Biochemist: The target is a MerR HTH family regulatory protein from Rhodospirillaceae.

Target sequence: MTAKPSYPAIVVSAVTGIPRNTLNSWIHRGCIPGTSETVAGRARTFSFADIVSLACIAELVNCGVSIRVAAEIFSRQDLRSWIDVHQEYEEAGLPEEPFYVSIIKARDTEGRDYVDFALMYNAAELQAEVAARRLAVILDVSAIRRETAEKLRGA

Starting minibinder: MSLIYRIISFLENLLENSDLSEEEEEFYEEGLEEAEEILEAGDDDEDIQKALLDRVMGKGRKVYL

Structure prediction before any mutation:
Amino acid sequence: MTAKPSYPAIVVSAVTGIPRNTLNSWIHRGCIPGTSETVAGRARTFSFADIVSLACIAELVNCGVSIRVAAEIFSRQDLRSWIDVHQEYEEAGLPEEPFYVSIIKARDTEGRDYVDFALMYNAAELQAEVAARRLAVILDVSAIRRETAEKLRGA
Amino acid sequence: MSLIYRIISFLENLLENSDLSEEEEEFYEEGLEEAEEILEAGDDDEDIQKALLDRVMGKGRKVYL
């Protein structure tokens, strides 16, 4: 029943560290994950989960992952729902739960390059991923969620 | 709190607040039904709950370059 907060692009830019022109470019290219549709004459707004997803995308882009790949991963509605539930549980005082995403570059049997990503929901899965890989980019999504929430509280 | 409650909350939130295709909606509704059966049975087996989570969230995907 209670409406979820929404945020203008200036707040999103400040919280995620994404420059305003970069954020606008990503919006224009259709790379923004699951953002609210804009109505003519109204400024675009972002949900909490949109901002967390953008923060994750920004981290990946800073590590050299293309915006297309990063956005394809973090535009998923299931990831946004998982992020929202974790935030609701933490606000209710329930224990923090980890959530990680790993990203590796690989090649299939036909020689085609791809990015393989994996979702990890506990420390044991993270440990297994680290043990299995020589090189991966790993995001601590729960940490990014918490940092985003804290920054929004201060804004 | 048990993982099954988190899975149920996740699925309910997704079904209520997402723009899903008919195929996606059916998939998540079936997952929610299974999660509710696990909860009603009082099944505390974390492996069963984790297997359900892996099915409804998936483990990962390939993105071709």
């Amino acid at each position: 029943m209670t409406a979820k907060p929404s945020y203008p692009a200036i707040v999103v830019s400040a919280v995620t560290g994404i420059p305003r022109n970069t954020l606008n470019s990503w919006i224009h290219r259709g790379c923004i994950p699951g953002t609210s549709e804009t109505v003519a004459g109204r400024a675009r707004t972002f949900s909490f989960a949109d901002i967390v997803s953008l923060a994750c995308i920004a981290e990946l882009v800073n590590c050299g992952v293309s915006i297309r790949v990063a956005a394809e991963i973090f535009s998923r509605q299931d990831l946004r729902s998982w992020i929202d539930v974790h935030q609701e549980y933490e606000e209710a005082g329930l224990p923090e739960e980890p959530f990680y995403v790993s990203i590796i570059k690989a090649r299939d049997t036909e020689g085609r390059d791809y990015v393989d990503f994996a979702l990890m929901y506990n420390a044991a899965e993270l440990q297994a991923e680290v043990a299995a890989r020589r090189l991966a980019v790993i995001l601590d999504v729960s940490a990014i969620r918490r940092e985003t929430a804290e920054k929004l509280r201060g804004a | 709190m048990s993982l099954i409650y988190r899975i149920i909350s996740f699925l309910e939130n997704l079904l209520e607040n997402s723009d899903l295709s008919e195929e996606e909606e059916e998939f998540y509704e079936e997952g929610l039904e299974e999660a509710e059966e696990i909860l009603e049975a009082g099944d505390d087996d974390e492996d069963i709950q984790k297997a359900l989570l892996d099915r409804v969230m998936g483990k990962g995907r390939k993105v071709y370059l």

Every structure here, and every gain, loss or lack of change, is computed rather than measured.

The first round makes two replacements in the binder, Y28→N and K50→P. What happens?

Structural biologist: Y28, in helix 2, only grazes target D78, while K50, in helix 3, rests on target Y121 and forms a salt bridge with E125. The pair is expected to reduce affinity greatly. Neither new residue holds a target contact. Proline probably disturbs the helix as well as removing the bridge, though the two effects aren't separated. The starting design remains the reference, the best so far, on which each round builds.

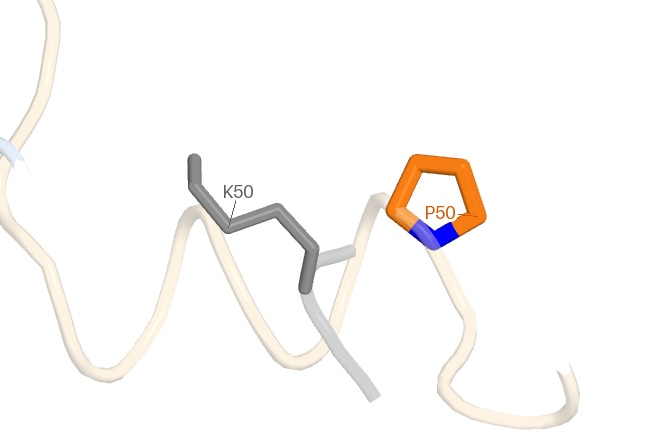
K50→P, with the old binder overlaid on the new pose, old side chain gray and new orange; target residues, otherwise blue, are too distant to draw. These views use one predicted model apiece and draw its polar contacts as dashes; the description keeps to bonds found in a majority of the models.

Biochemist: What about R61→K with K62→H, in the binder's tail?

Structural biologist: R61 lies against target F117, bonds to its backbone and sits near the like-charged R76; binder K62 touches target Y114. Predicted affinity is essentially unchanged. Both new residues keep the packing, and K61 still neighbors R76 but lacks the backbone bond. These positions seem to tolerate similar side chains.

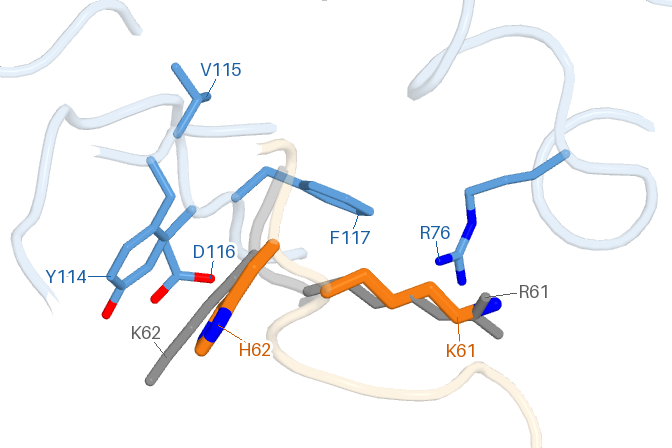
R61→K and K62→H beside target R76, Y114 and F117.

Biochemist: And V63→E, next along the tail?

Structural biologist: V63 nestles against target V69, E72 and F117 and pairs its backbone with V115. The variant is a poorer predicted binder. Glutamate keeps the backbone bond but leaves V69 and brings a negative charge beside E72, so repulsion is a likely cause.

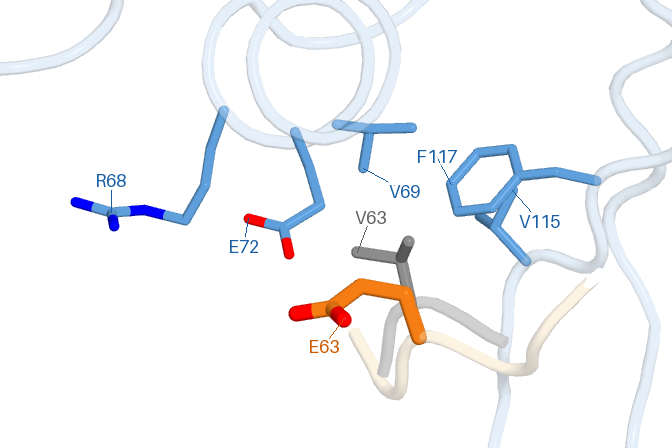
V63→E among target V69, E72, V115 and F117.

Biochemist: What does L3→Y do in helix 1?

Structural biologist: L3 just brushes target W82. The replacement is expected to reduce affinity. Tyrosine makes only glancing contact with target Y121, while binder K50 loses its hold on Y121 and E125. The larger ring may be crowding the lysine out.

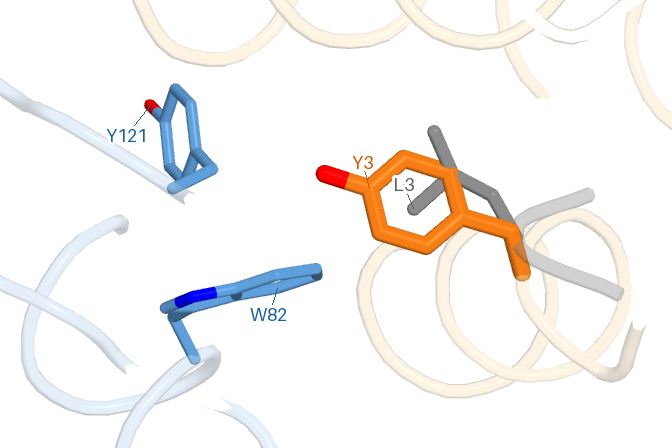
L3→Y near target W82 and Y121.

Biochemist: How about L14→Q, farther down that helix?

Structural biologist: L14 lies across target Q77, D78 and S81, with a backbone hydrogen bond to S81. Predicted affinity falls. Glutamine hydrogen-bonds to Q77 and S81, but the packing goes, as do the bonds from binder F10 and N13 to S81. The new polar contacts apparently cannot make up for the lost nonpolar surface.

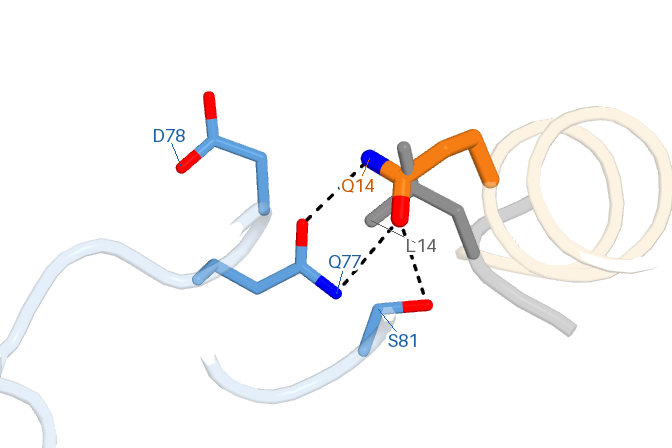
L14→Q facing target Q77, D78 and S81.

Biochemist: Back in the tail, what comes of V63→L?

Structural biologist: Valine, again, touches target V69, E72 and F117. This round is neutral for predicted affinity. Leucine keeps E72, F117 and the backbone bond to target V115, but leaves V69. Glutamate left V69 too, which suggests that its charge was the real difficulty.

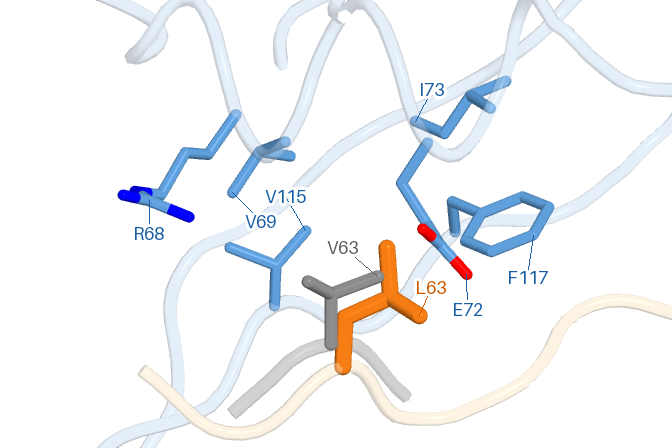
V63→L among target V69, E72, V115 and F117.

Biochemist: And L20→G, in the loop after helix 1?

Structural biologist: L20 scarcely reaches target Q77. The result is a poorer predicted binder. Glycine makes no lasting target contact, and the interface doesn't explain the drop. Added flexibility might loosen the binder's own fold.

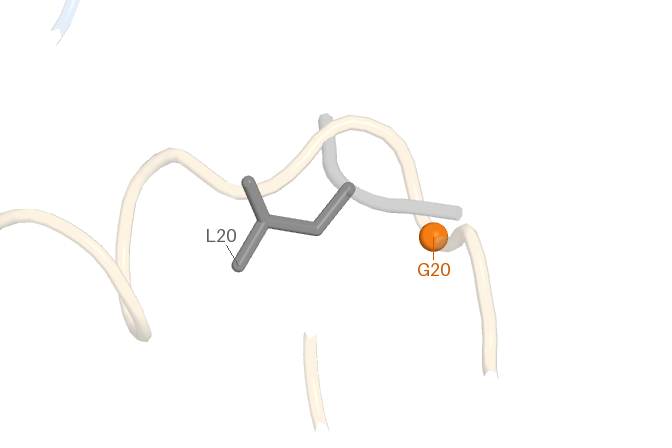
L20→G, with the old binder overlaid on the new pose and no target residue near enough to draw.

Biochemist: What happens with L65→Y, at the tail's tip?

Structural biologist: L65 contacts target K105, D113 and Y114 and pairs its backbone with D113. Modelled affinity stays about level. Tyrosine adds packing with target V69 and V115 and hydrogen-bonds to K105, but the D113 backbone bond disappears, as does one between binder K59 and target L119. Gains and losses may cancel.

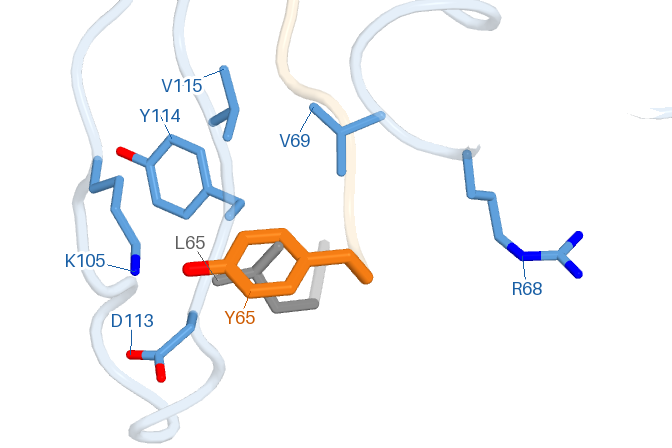
L65→Y with target V69, K105, D113, Y114 and V115.

Biochemist: How does N13→D fare in helix 1?

Structural biologist: N13 hydrogen-bonds to target S81. Aspartate here is expected to reduce affinity. It keeps that bond and gains a salt bridge to target K4, but sits near the acidic D84 and E88, whose repulsion probably outweighs the bridge.

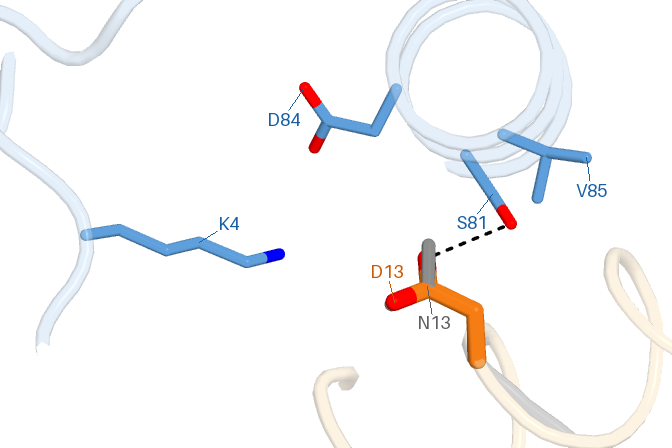
N13→D near target K4, S81 and D84.

Biochemist: What about reversing a loop charge with D19→K?

Structural biologist: D19 has only a marginal contact with target Q77. No real change in affinity is predicted. Lysine forms a salt bridge with target E37 and a backbone hydrogen bond to Q77, but such contacts may be worth little where water competes for them.

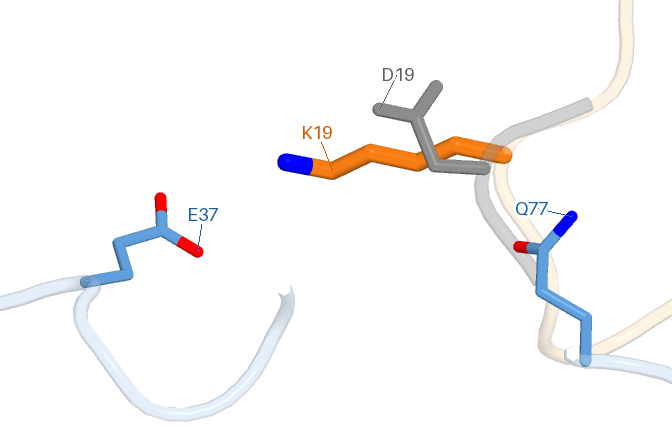
D19→K with target E37 and Q77.

Biochemist: And Y28→K, alone in helix 2?

Structural biologist: The tyrosine merely skims target D78. The variant is a comparable predicted binder, and lysine finds no stable partner on the target. The ring seems dispensable, which points toward proline in the first round, although asparagine isn't tested alone.

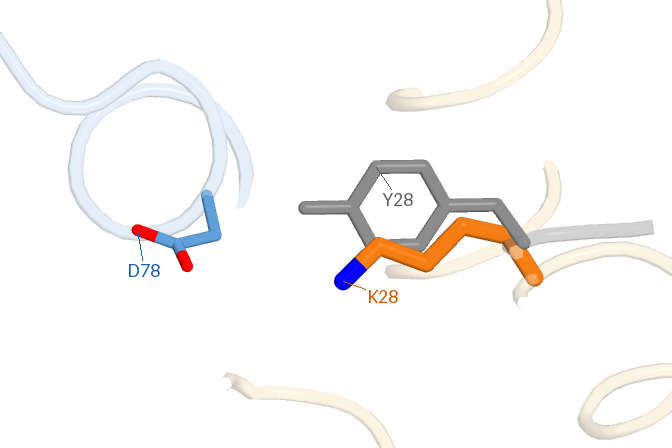
Y28→K near target D78.

Biochemist: What does D54→L do in helix 3?

Structural biologist: D54 sits close to another negative charge, target E125. Predicted affinity drops sharply. Leucine makes no sustained target contact, and in the tail, K59 loses its backbone bond to target L119 and V63 leaves target F117. The aspartate may help position the tail, though these contacts hardly explain so large a loss.

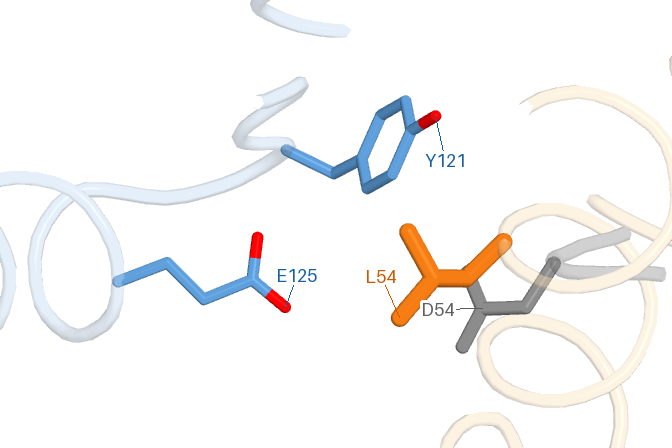
D54→L near target Y121 and E125.

Biochemist: How about S18→E, just past helix 1?

Structural biologist: S18 leans on target Q77. Expected affinity is much the same, so the starting design is still the reference. Glutamate keeps Q77 and bridges to target R80, but binder L14 loses its own contact with Q77, perhaps offsetting the gain.

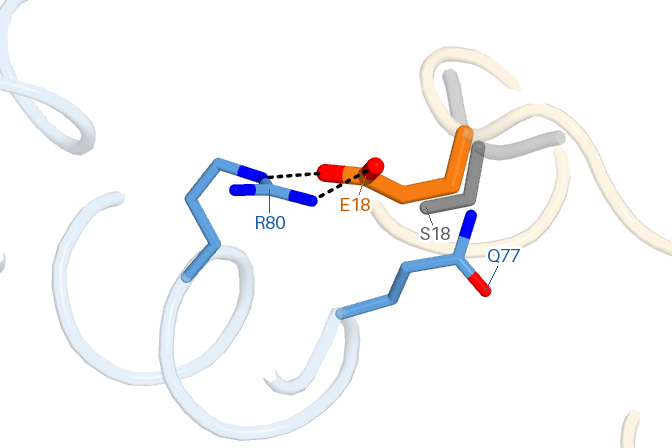
S18→E beside target Q77 and R80.

Biochemist: What follows from M1→P together with S9→D?

Structural biologist: M1, at the binder's start, touches target Y89 and L94. S9, in helix 1, meets target V85 and Y89 and hydrogen-bonds to the latter. The pair is expected to enhance affinity, and this design becomes the reference. Proline settles against target L94 and P95, while aspartate keeps serine's contacts. A stiffer terminus or a stronger, charged hydrogen bond could be responsible; neither replacement can be credited alone.

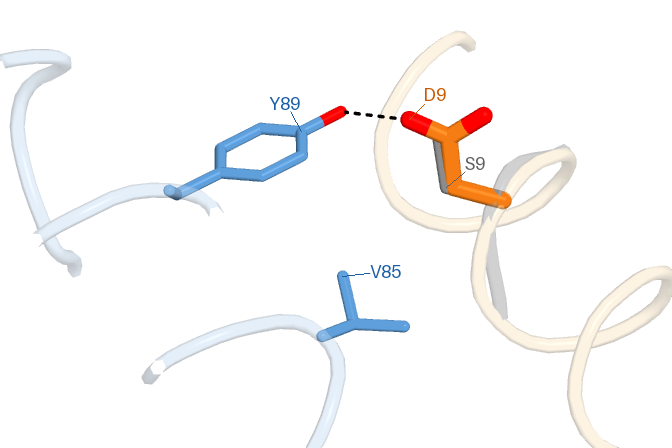
S9→D beside target V85 and Y89.

Biochemist: On that background, what does L14→F do?

Structural biologist: Leucine still covers target Q77, D78 and S81. This gives a better predicted binder, and F14 joins P1 and D9 in the reference. The ring lies on Q77 and D78, and binder N13 now presses against S81, although the backbone bonds from positions 10 and 14 to S81 are lost. A broader nonpolar surface probably suits this patch, consistent with the glutamine result.

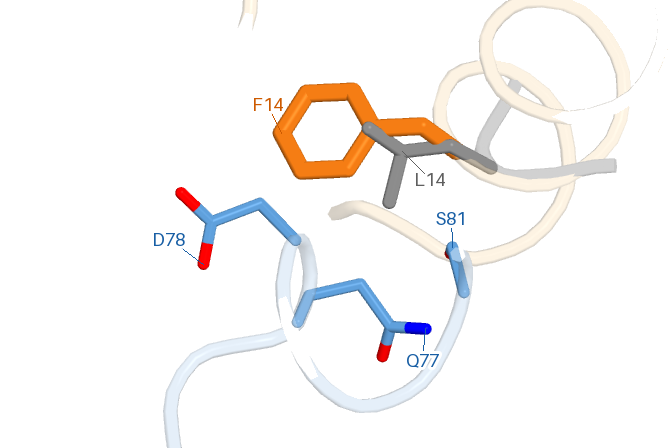
L14→F facing target Q77, D78 and S81.

Biochemist: And F14→L combined with L20→F?

Structural biologist: F14 rests on target Q77 and D78, while loop residue L20 has no persistent target contact. Together they are expected to reduce affinity, so the reference stands. Leucine resumes its earlier contacts, including target S81, and F20 doesn't engage the target. Undoing the previous gain is the likely cause; the effect of F20 itself is unresolved.

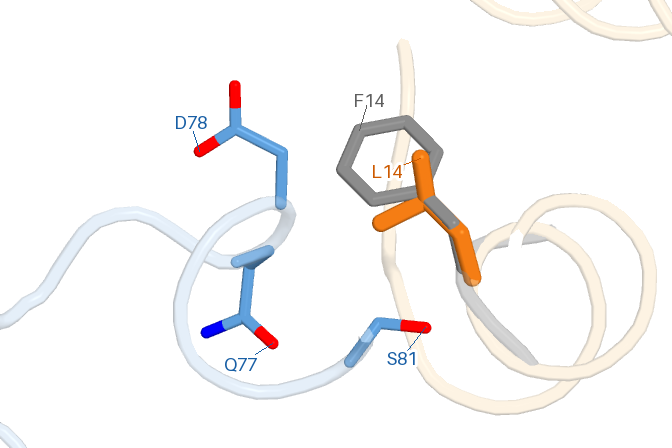
F14→L facing target Q77, D78 and S81.

Biochemist: What about Y5→Q, early in helix 1?

Structural biologist: Y5 makes a backbone hydrogen bond to target Y89. The replacement is expected to enhance affinity and is kept. Glutamine only brushes Y89; binder N13 gains contact with target V85, while binder R6 loses target W82. These shifts offer no clear explanation.

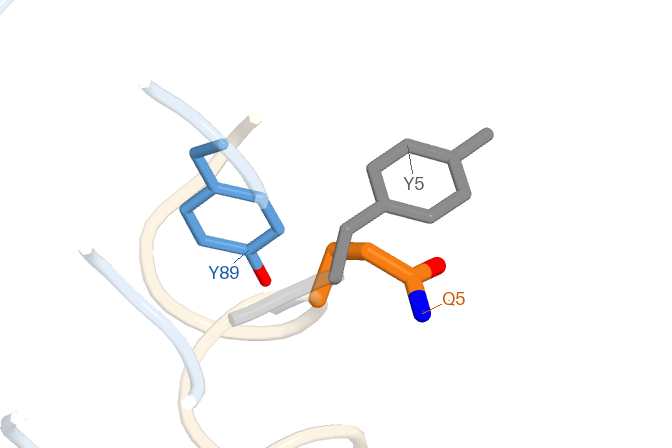
Y5→Q beside target Y89.

Biochemist: Which design comes out best overall?

Structural biologist: The one carrying M1→P, Y5→Q, S9→D and L14→F. It is a far better predicted binder than the start, with a confidently modelled interface.

Its sequence: PSLIQRIIDFLENFLENSDLSEEEEEFYEEGLEEAEEILEAGDDDEDIQKALLDRVMGKGRKVYL

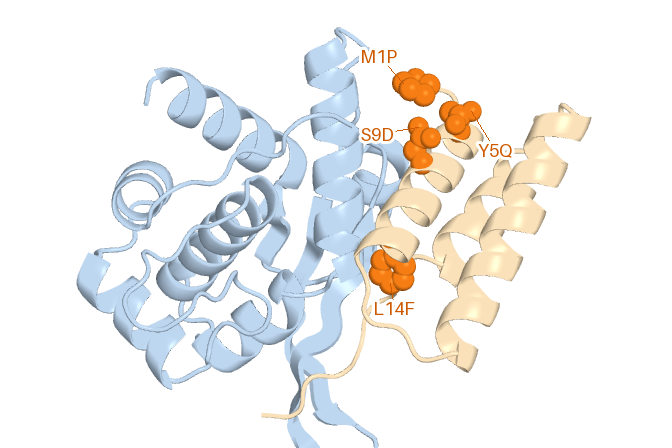
The whole final complex, target pale blue and binder pale orange, with side chains that differ from the start as orange spheres.

Biochemist: So what does this target want from a binder?

Structural biologist: The predictions favor a first helix lying along target Q77 to Y89. It carries aromatic rings at binder positions 10 and 14, a neutral hydrogen-bonding residue at 13, and R6 bridging to target E97. Binder P1 and D9 are favored as a pair, and glutamine over tyrosine at 5. Farther along, binder K50 pairs with target E125, while the nonpolar L53 and M57 cover target W82 and Y121.

The tail pairs its backbone with target D113 and V115, and binder Y64 hydrogen-bonds to target D108. Valine or leucine suits binder position 63, and leucine or tyrosine suits 65.

The predictions disfavor acids at binder positions 13 and 63, glutamine at 14, tyrosine at 3 and probably proline at 50. They also disfavor glycine at 20 and leucine at 54, even though those positions hardly touch the target. Extra salt bridges from 18 or 19 bring no predicted gain.